# Mutating a minibinder against Dokdonella cytidine deaminase

The target was cytidine deaminase from Dokdonella.

Target sequence: MNANTTRVAVEQAYPGLVAAAEAAMSRAHAPHSQFRVGAALLFDDGRGDRFVPGCNVESDVYGLTICAERNAVFAAVAQGRGHPLAIAVIADTDEPVAPCGACRQWLHECDVERRLRVFLLTRRSDAVRECGTDELLPEAFALDAQARAARNPWR

Starting binder, an 88-residue minibinder: GEAERRLRRILEDARDALEYMRELRDNGDDSKRVRRIIAELEAQIARIEDLLENGASDPALRVAMYHAFQLMAEASIVSGVIMRLKPV

The two are predicted to dock like this:
């Protein structure tokens, strides 16, 4: 965790990233929890817009619910994107909200080079929790870590 | 209000899911993922009960609903059981 990271610092280092996540949050479909989360992945791969957004989408069937982070990852895969450089995740809370276990796994899997920057933000303050995927999911499961790294679909 | 009513419904679903996950563990499915989901459901149920008892604000109730919903989604996937939101 980097206690020195602020929302302003993230916005200066990655212009537009937080705004993309906020825009995604506004589109969330959360009729059951009424709690909206937005995410945006950042790319520098020359394959389209720099940002790929995602928002949480809730179903009447619990198992069909997909969080903002996973929606962004799935959209990026569908677009044929390369390696993500960063992800911003934002909600309207007093403190930044950490990803769920499923999202931590997917972020870890797409972070092949171990340099994906994760920014957890809130609309209510300048507070940011910056972390790496190893911090979020220590000893992450990998069925075949060597083969996964070699065939990385985020190229 | 409505946030409290919705959260009490989800709490019932979470309690059912916890019981089911415990039965899975007790019947031999004692994986790390199953144990983690059980522990997280126990913690989240306790948090929800505390929030409801102490009259927490609607935003706090909604955050708790979101976390419970994510845990239930994961429990449904791991168990292979279709968990539907209960009608009220």
């Amino acid at each position: 965790m980097n206690a020195n990271t602020t929302r302003v610092a993230v916005e200066q280092a990655y212009p537009g990233l937080v705004a993309a996540a906020e825009a995604a949050m506004s589109r969330a479909h959360a009729p059951h929890s009424q709690f909206r989360v937005g995410a945006a992945l950042l790319f520098d791969d020359g394959r389209g817009d720099r940002f790929v957004p995602g928002c949480n989408v809730e179903s009447d069937v619990y198992g069909l619910t997909i969080c903002a982070e996973r929606n962004a990852v799935f959209a990026a895969v569908a677009q044929g994107r390369g390696h993500p450089l960063a992800i911003a995740v934002i909600a309207d809370t007093d403190e930044p909200v950490a990803p769920c276990g499923a999202c931590r796994q997917w972020l870890h899997e797409c972070d092949v080079e171990r340099r994906l920057r994760v920014f957890l933000l809130t609309r209510r303050s300048d507070a940011v929790r910056e972390c790496g995927t190893d911090e979020l999911l220590p000893e992450a499961f990998a069925l075949d870590a060597q083969a996964r790294a070699a065939r990385n679909p985020w190229r | 209000g409505e946030a409290e009513r919705r959260l009490r419904r989800i709490l019932e679903d979470a309690r059912d899911a916890l019981e089911y996950m415990r039965e899975l563990r007790d019947n031999g499915d004692d994986s790390k993922r199953v144990r983690r989901i059980i522990a997280e459901l126990e913690a989240q149920i306790a948090r929800i009960e505390d929030l409801l008892e102490n009259g927490a604000s609607d935003p706090a109730l909604r955050v708790a609903m979101y976390h419970a919903f994510q845990l239930m989604a994961e429990a449904s996937i791991v168990s292979g059981v279709i968990m539907r939101l209960k009608p009220v």

Every structure and outcome here comes from computation, with no affinity measured in the lab.

## Candidate 1: V63A

The predicted effect of V63A on binding, judged against the starting design, was neutral. Val63, in the binder's third helix, rested against the target's Phe35, and the smaller alanine still reached that ring. This suggests that the contact did not need valine's extra methyl groups. The starting design remained the running best.

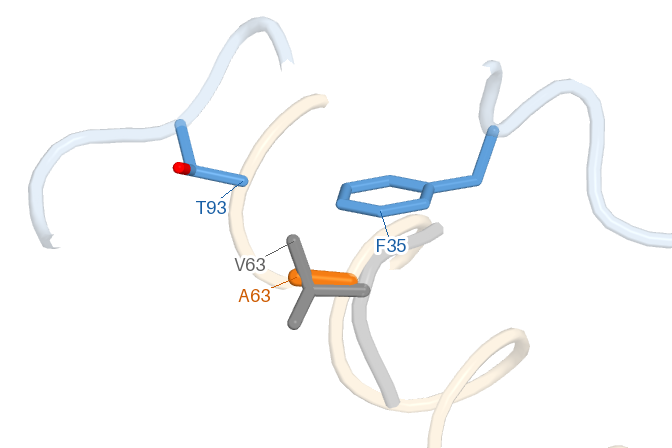
V63A beside the target's Phe35 and Thr93, with the old side chain gray, the new one orange and target residues blue. These views use one predicted model apiece and draw its polar contacts as dashes; a bond that most other predictions lack is treated as absent in the text.

## Candidate 2: R84V and L85I

Given R84V and L85I, predicted binding to the target rose. Both sit in the loop near the binder's C-terminus. Arg84 had only grazed the target, whereas valine settled against its Val61. Ile85 kept leucine's packing on the target's His32 and Tyr62 and its backbone hydrogen bond to Asp60, and added packing on Asp60.

Beta-branched residues favor an extended backbone, which may suit a loop that pairs with the target's main chain. Neither mutation was tested alone, and both were carried forward.

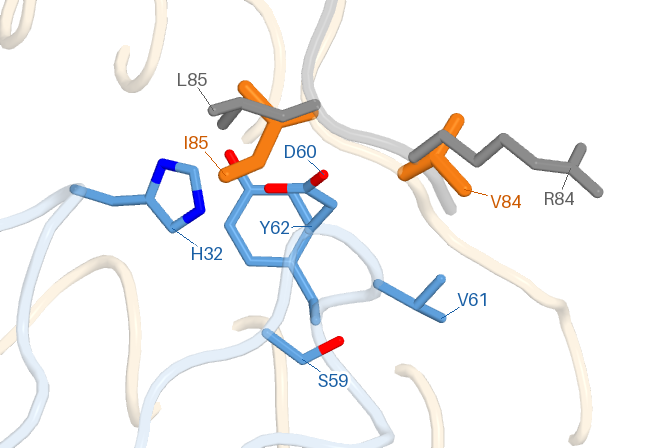
R84V and L85I with the target's His32, Ser59, Asp60, Val61 and Tyr62.

## Candidate 3: K32P and P59R

Computationally, the binder carrying K32P and P59R bound more favorably than the running best. In helix 2, proline gave up Lys32's salt bridge to the target's Glu139 and made no stable contact in this model. In helix 3, Pro59 had scarcely reached the target's Arg124. Arginine lay against it, despite their like charges, and formed a salt bridge with the target's Asp94.

The binder's Val63 also picked up the target's Thr93. Arginine's reach may have helped, but the credit belongs to the pair, and both were kept.

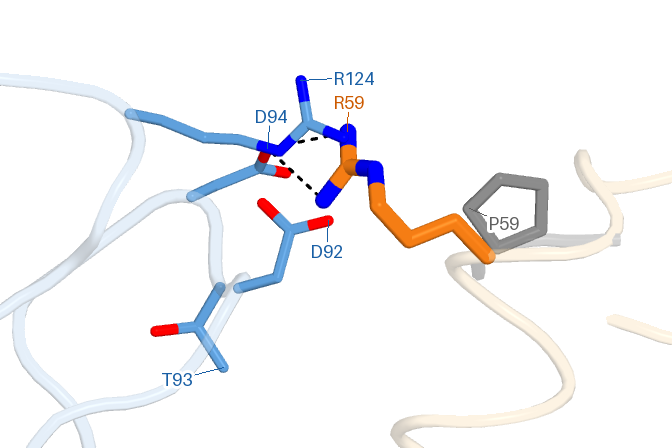
P59R with the target's Asp92, Thr93, Asp94 and Arg124.

## Candidate 4: R62N

The thing to know about R62N is that it left the modelled interaction about as strong as before. The binder's Arg62, in helix 3, had lain across the target's Gln34 and Phe35, which the shorter asparagine only brushed. That packing apparently contributed little. Arginine stayed.

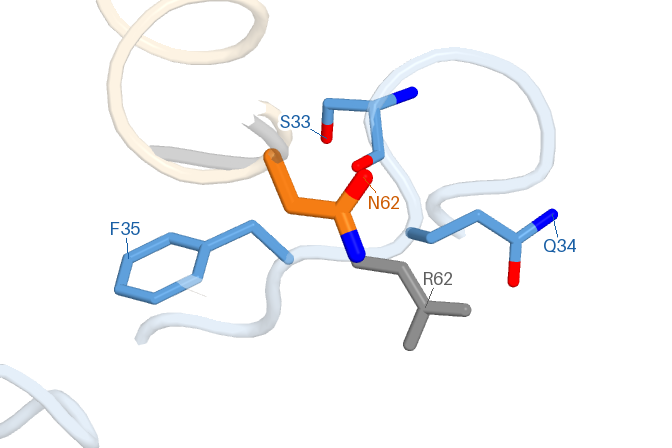
R62N next to the target's Ser33, Gln34 and Phe35.

## Candidate 5: Y66F

Introduced into the running best, Y66F produced a loss in predicted binding. Tyr66, in helix 3, touched the target's Phe35, Val37 and Asn56. Phenylalanine held the two hydrophobic partners but lost Asn56. The hydroxyl may make an aromatic ring a better match for this partly polar patch, although no hydrogen bond was seen. Tyrosine was retained.

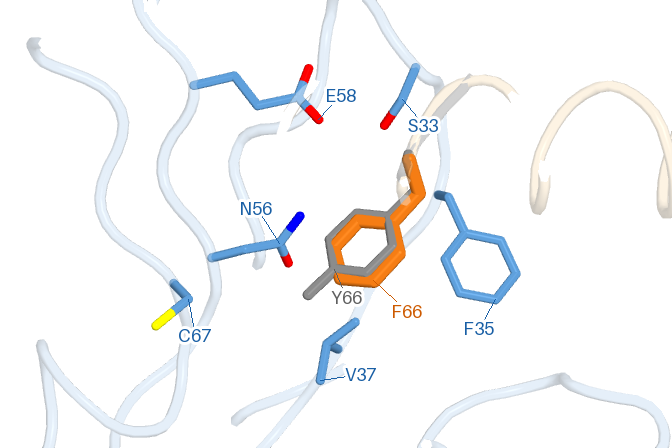
Y66F among the target's Ser33, Phe35, Val37, Asn56, Glu58 and Cys67.

## Candidate 6: I85Q

Judged against the running best, the effect of I85Q was a reduction in computed binding. Glutamine preserved this loop position's backbone bond to the target's Asp60 and its packing on His32 and Tyr62, but no longer packed on Asp60. It added hydrogen bonds to the target's His32 and the backbone of Ser59.

Those bonds may not have repaid the cost of stripping water from an amide, where isoleucine offered a greasy surface to two rings. Ile85 stayed.

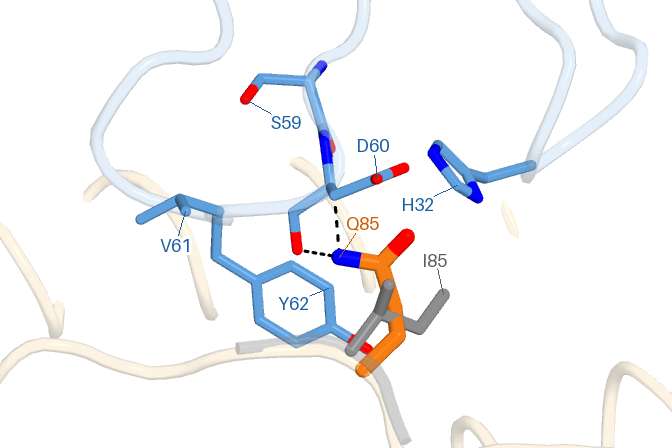
I85Q with the target's His32, Ser59, Asp60, Val61 and Tyr62.

## Candidate 7: E2Y

With E2Y, the binder's modelled affinity went up. Glu2, at the start of helix 1, had no lasting contact with the target. Tyrosine hydrogen-bonded to the backbone of the target's Pro31 and His32 and leaned on Gln34, while the binder's Arg6 lost its own bond to Pro31.

Unlike a charged glutamate, tyrosine can donate a hydrogen bond to a backbone carbonyl, and its ring adds packing surface, which probably explains the gain. E2Y joined the running best.

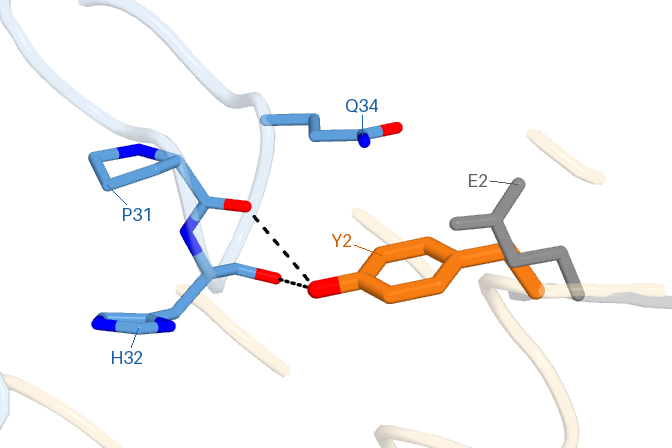
E2Y beside the target's Pro31, His32 and Gln34.

## Candidate 8: F69I

In the calculations, the binder carrying F69I compared favorably with the running best. Phe69, in the middle of helix 3, contacted the target's His32, Glu58, Tyr62 and Thr65. Isoleucine exchanged Glu58 for Ser33 and kept the rest.

Elsewhere, the binder's Glu74 lost hydrogen bonds to the backbone of the target's Gly101 and Ala102, so added bonding does not explain the result. A more compact hydrophobic side chain may simply have fitted better. F69I was adopted.

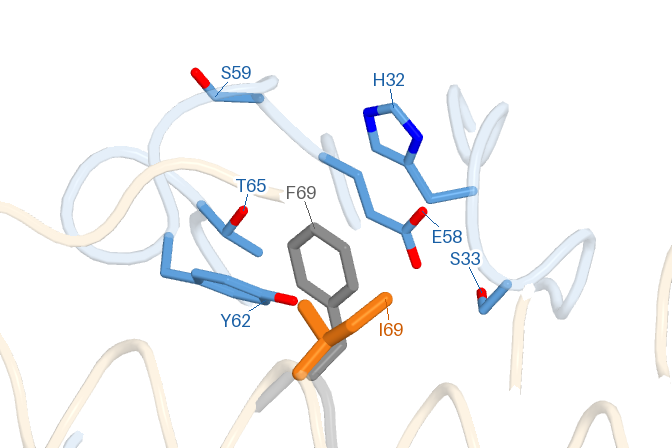
F69I surrounded by the target's His32, Ser33, Glu58, Ser59, Tyr62 and Thr65.

## Candidate 9: P32V

P32V left the predicted strength of the interaction essentially alone. By this stage the binder's Pro32, in helix 2, rested on the target's Glu139, and valine made only glancing contact with it. A nonpolar touch on a charged side chain was probably worth little. Proline remained.

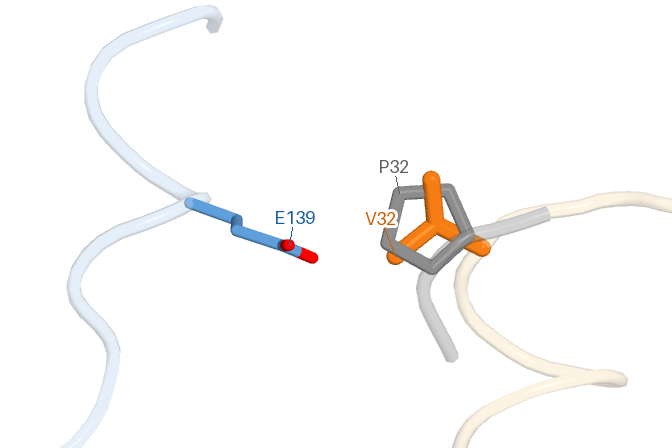
P32V near the target's Glu139.

## Candidate 10: I10Y

Placed in the running best, I10Y lowered the expected binding. Ile10, in helix 1, had hardly touched the target's Tyr62, while tyrosine packed against it. Smaller shifts followed, including the loss of contact between the binder's Glu74 and the target's Gly101.

The contacts do not clearly explain the drop, though the larger ring may have crowded its neighbors in the binder. Isoleucine was kept.

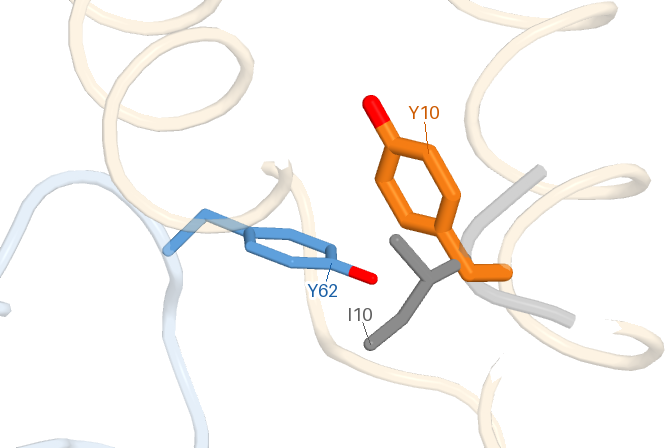
I10Y alongside the target's Tyr62.

## Candidate 11: P32S

The computed effect of P32S on binding was neutral. Serine sat against the target's Glu139 much as proline had. With proline, valine and serine all performing similarly, this helix 2 position appeared indifferent to the polarity of a small side chain. The running best was unchanged.

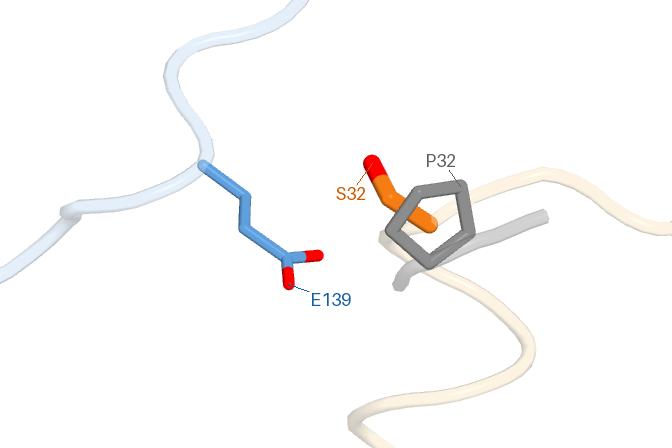
P32S next to the target's Glu139.

## Candidate 12: Y2F and R36N

Given Y2F and R36N, predicted binding dropped. Lacking a hydroxyl, the binder's Phe2 lost the hydrogen bonds to the backbone of the target's Pro31 and His32 and drew back from Gln34. In helix 2, Arg36 had only skimmed the target's Gly101 and Leu137, and asparagine made no consistent contact.

The missing hydroxyl is the likelier cause, but this pair cannot separate the two effects. Neither mutation was kept.

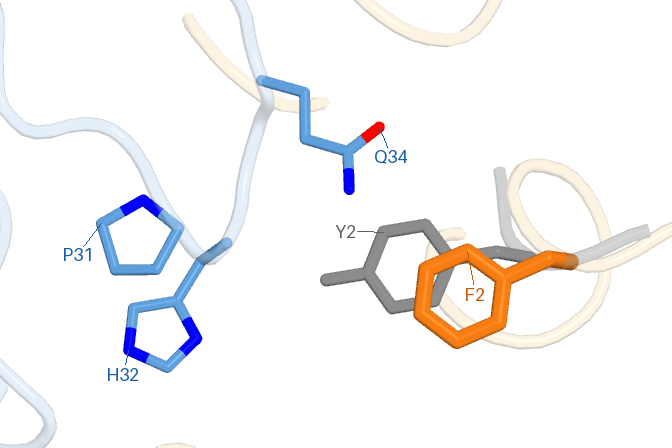
Y2F with the target's Pro31, His32 and Gln34.

## Candidate 13: Y2E and E74V

Computationally, the binder carrying Y2E and E74V bound far less favorably than the running best. Returning position 2 to glutamate removed the bonds to the target's Pro31 and His32 and most of the contact with Gln34. In helix 3, valine at position 74 touched the target's Ala102, where glutamate had touched Gly101.

Undoing the gain of candidate 7 probably accounted for part of the fall, while the share due to E74V is unknown. Both were discarded.

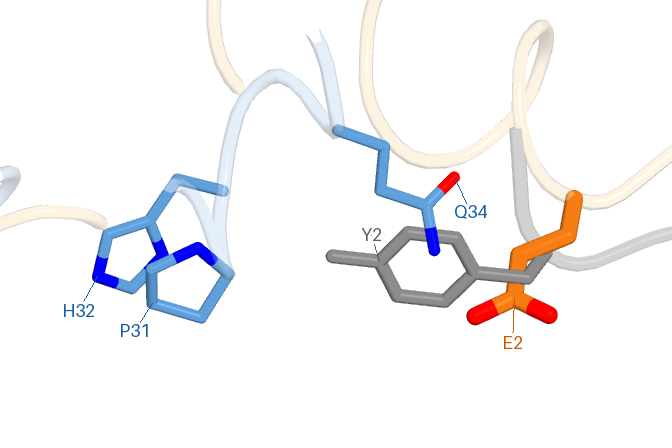
Y2E with the target's Pro31, His32 and Gln34.

## Candidate 14: D13K and M83L

Together, D13K and M83L greatly weakened the modelled interaction. Asp13, in helix 1, had hydrogen-bonded to the target's Tyr62, and lysine kept only the packing. In the C-terminal loop, Leu83 preserved methionine's packing and backbone bond with that same tyrosine. The binder's Tyr2 also lost its bonds to the target's Pro31 and His32.

A carboxylate is a good acceptor for a tyrosine hydroxyl and lysine is not, so the swap may have unsettled helix 1. A contribution from M83L cannot be excluded, and neither went forward.

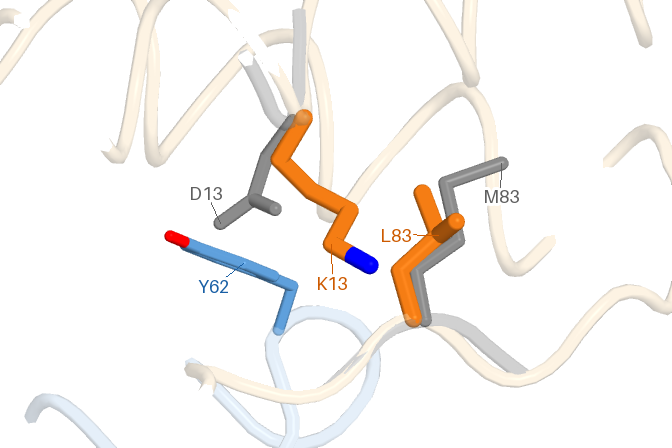
D13K and M83L around the target's Tyr62.

## Candidate 15: Y66Q and I85Y

Introduced into the running best, Y66Q and I85Y produced a loss in computed binding. In helix 3, Gln66 kept the target's Phe35 but let go of Val37 and Asn56. In the loop, Tyr85 still packed on the target's His32, Asp60 and Tyr62, but lost the backbone bond to Asp60, perhaps because its bulk displaced the chain. Either change could have been responsible, and both were left behind.

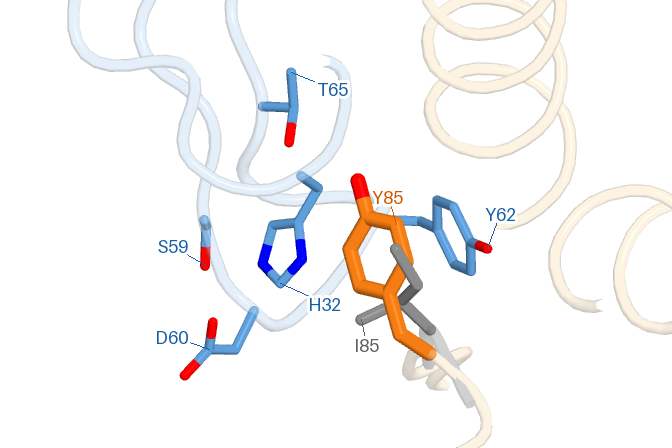
I85Y with the target's His32, Ser59, Asp60, Tyr62 and Thr65.

## Candidate 16: Y66M

Judged against the running best, Y66M had a neutral effect on predicted binding. Methionine covered the target's Phe35 and Val37 but not Asn56. Nearby in helix 3, the binder's Arg62 gained contact with the target's Phe35, and its Gln70 with Cys67.

Phenylalanine had also lost Asn56 and fared worse, so that contact alone cannot explain the results at position 66. Flexible methionine may have let its neighbors compensate. Tyr66 stayed.

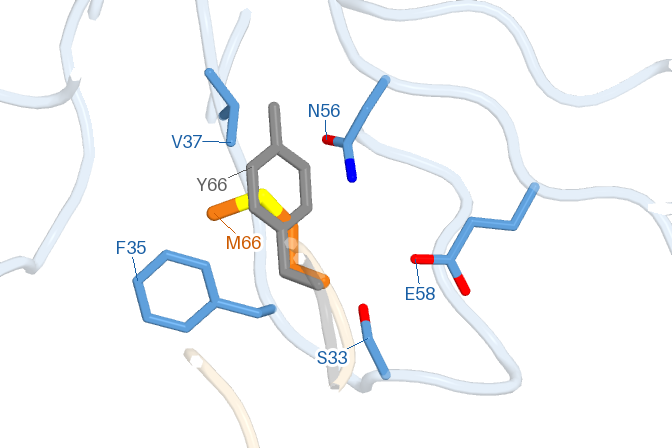
Y66M among the target's Ser33, Phe35, Val37, Asn56 and Glu58.

## What this target wants from a binder

The best design overall was candidate 8, carrying E2Y, K32P, P59R, F69I, R84V and L85I. It was predicted to bind far better than the starting design, with a confidently modelled interface.

Final sequence: GYAERRLRRILEDARDALEYMRELRDNGDDSPRVRRIIAELEAQIARIEDLLENGASDRALRVAMYHAIQLMAEASIVSGVIMVIKPV

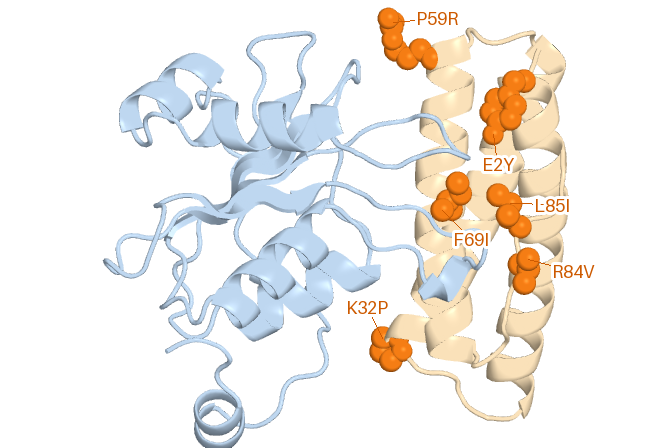
The final complex, with the target pale blue, the binder pale orange and side chains that differ from the start as orange spheres.

The predictions favored a binder that surrounded the target's Tyr62, using Asp13 as a hydrogen-bond partner and Ile69, Met72, Met83 and Ile85 for hydrophobic packing. Binder residues 83 and 85 also paired with the target's backbone at Tyr62 and Asp60. Isoleucine did better than phenylalanine at 69 and better than glutamine at 85.

Along the target's loop from Pro31 to Val37, the models favored tyrosine at binder position 2, bonding to the backbone, and tyrosine or methionine at 66, covering Phe35 and Val37. Val84 and Arg59 each arrived in a successful pair, though their contacts with the target's Val61 and Asp94 did not persist in the final model. Binder positions 32, 62 and 63 tolerated the single substitutions tried.

The predictions argued against glutamate at 2, tyrosine at 10, phenylalanine at 66 and glutamine at 85. On the weaker evidence of paired mutations, they also discouraged removing Tyr2's hydroxyl, reversing Asp13's charge or placing a bulky ring at 85.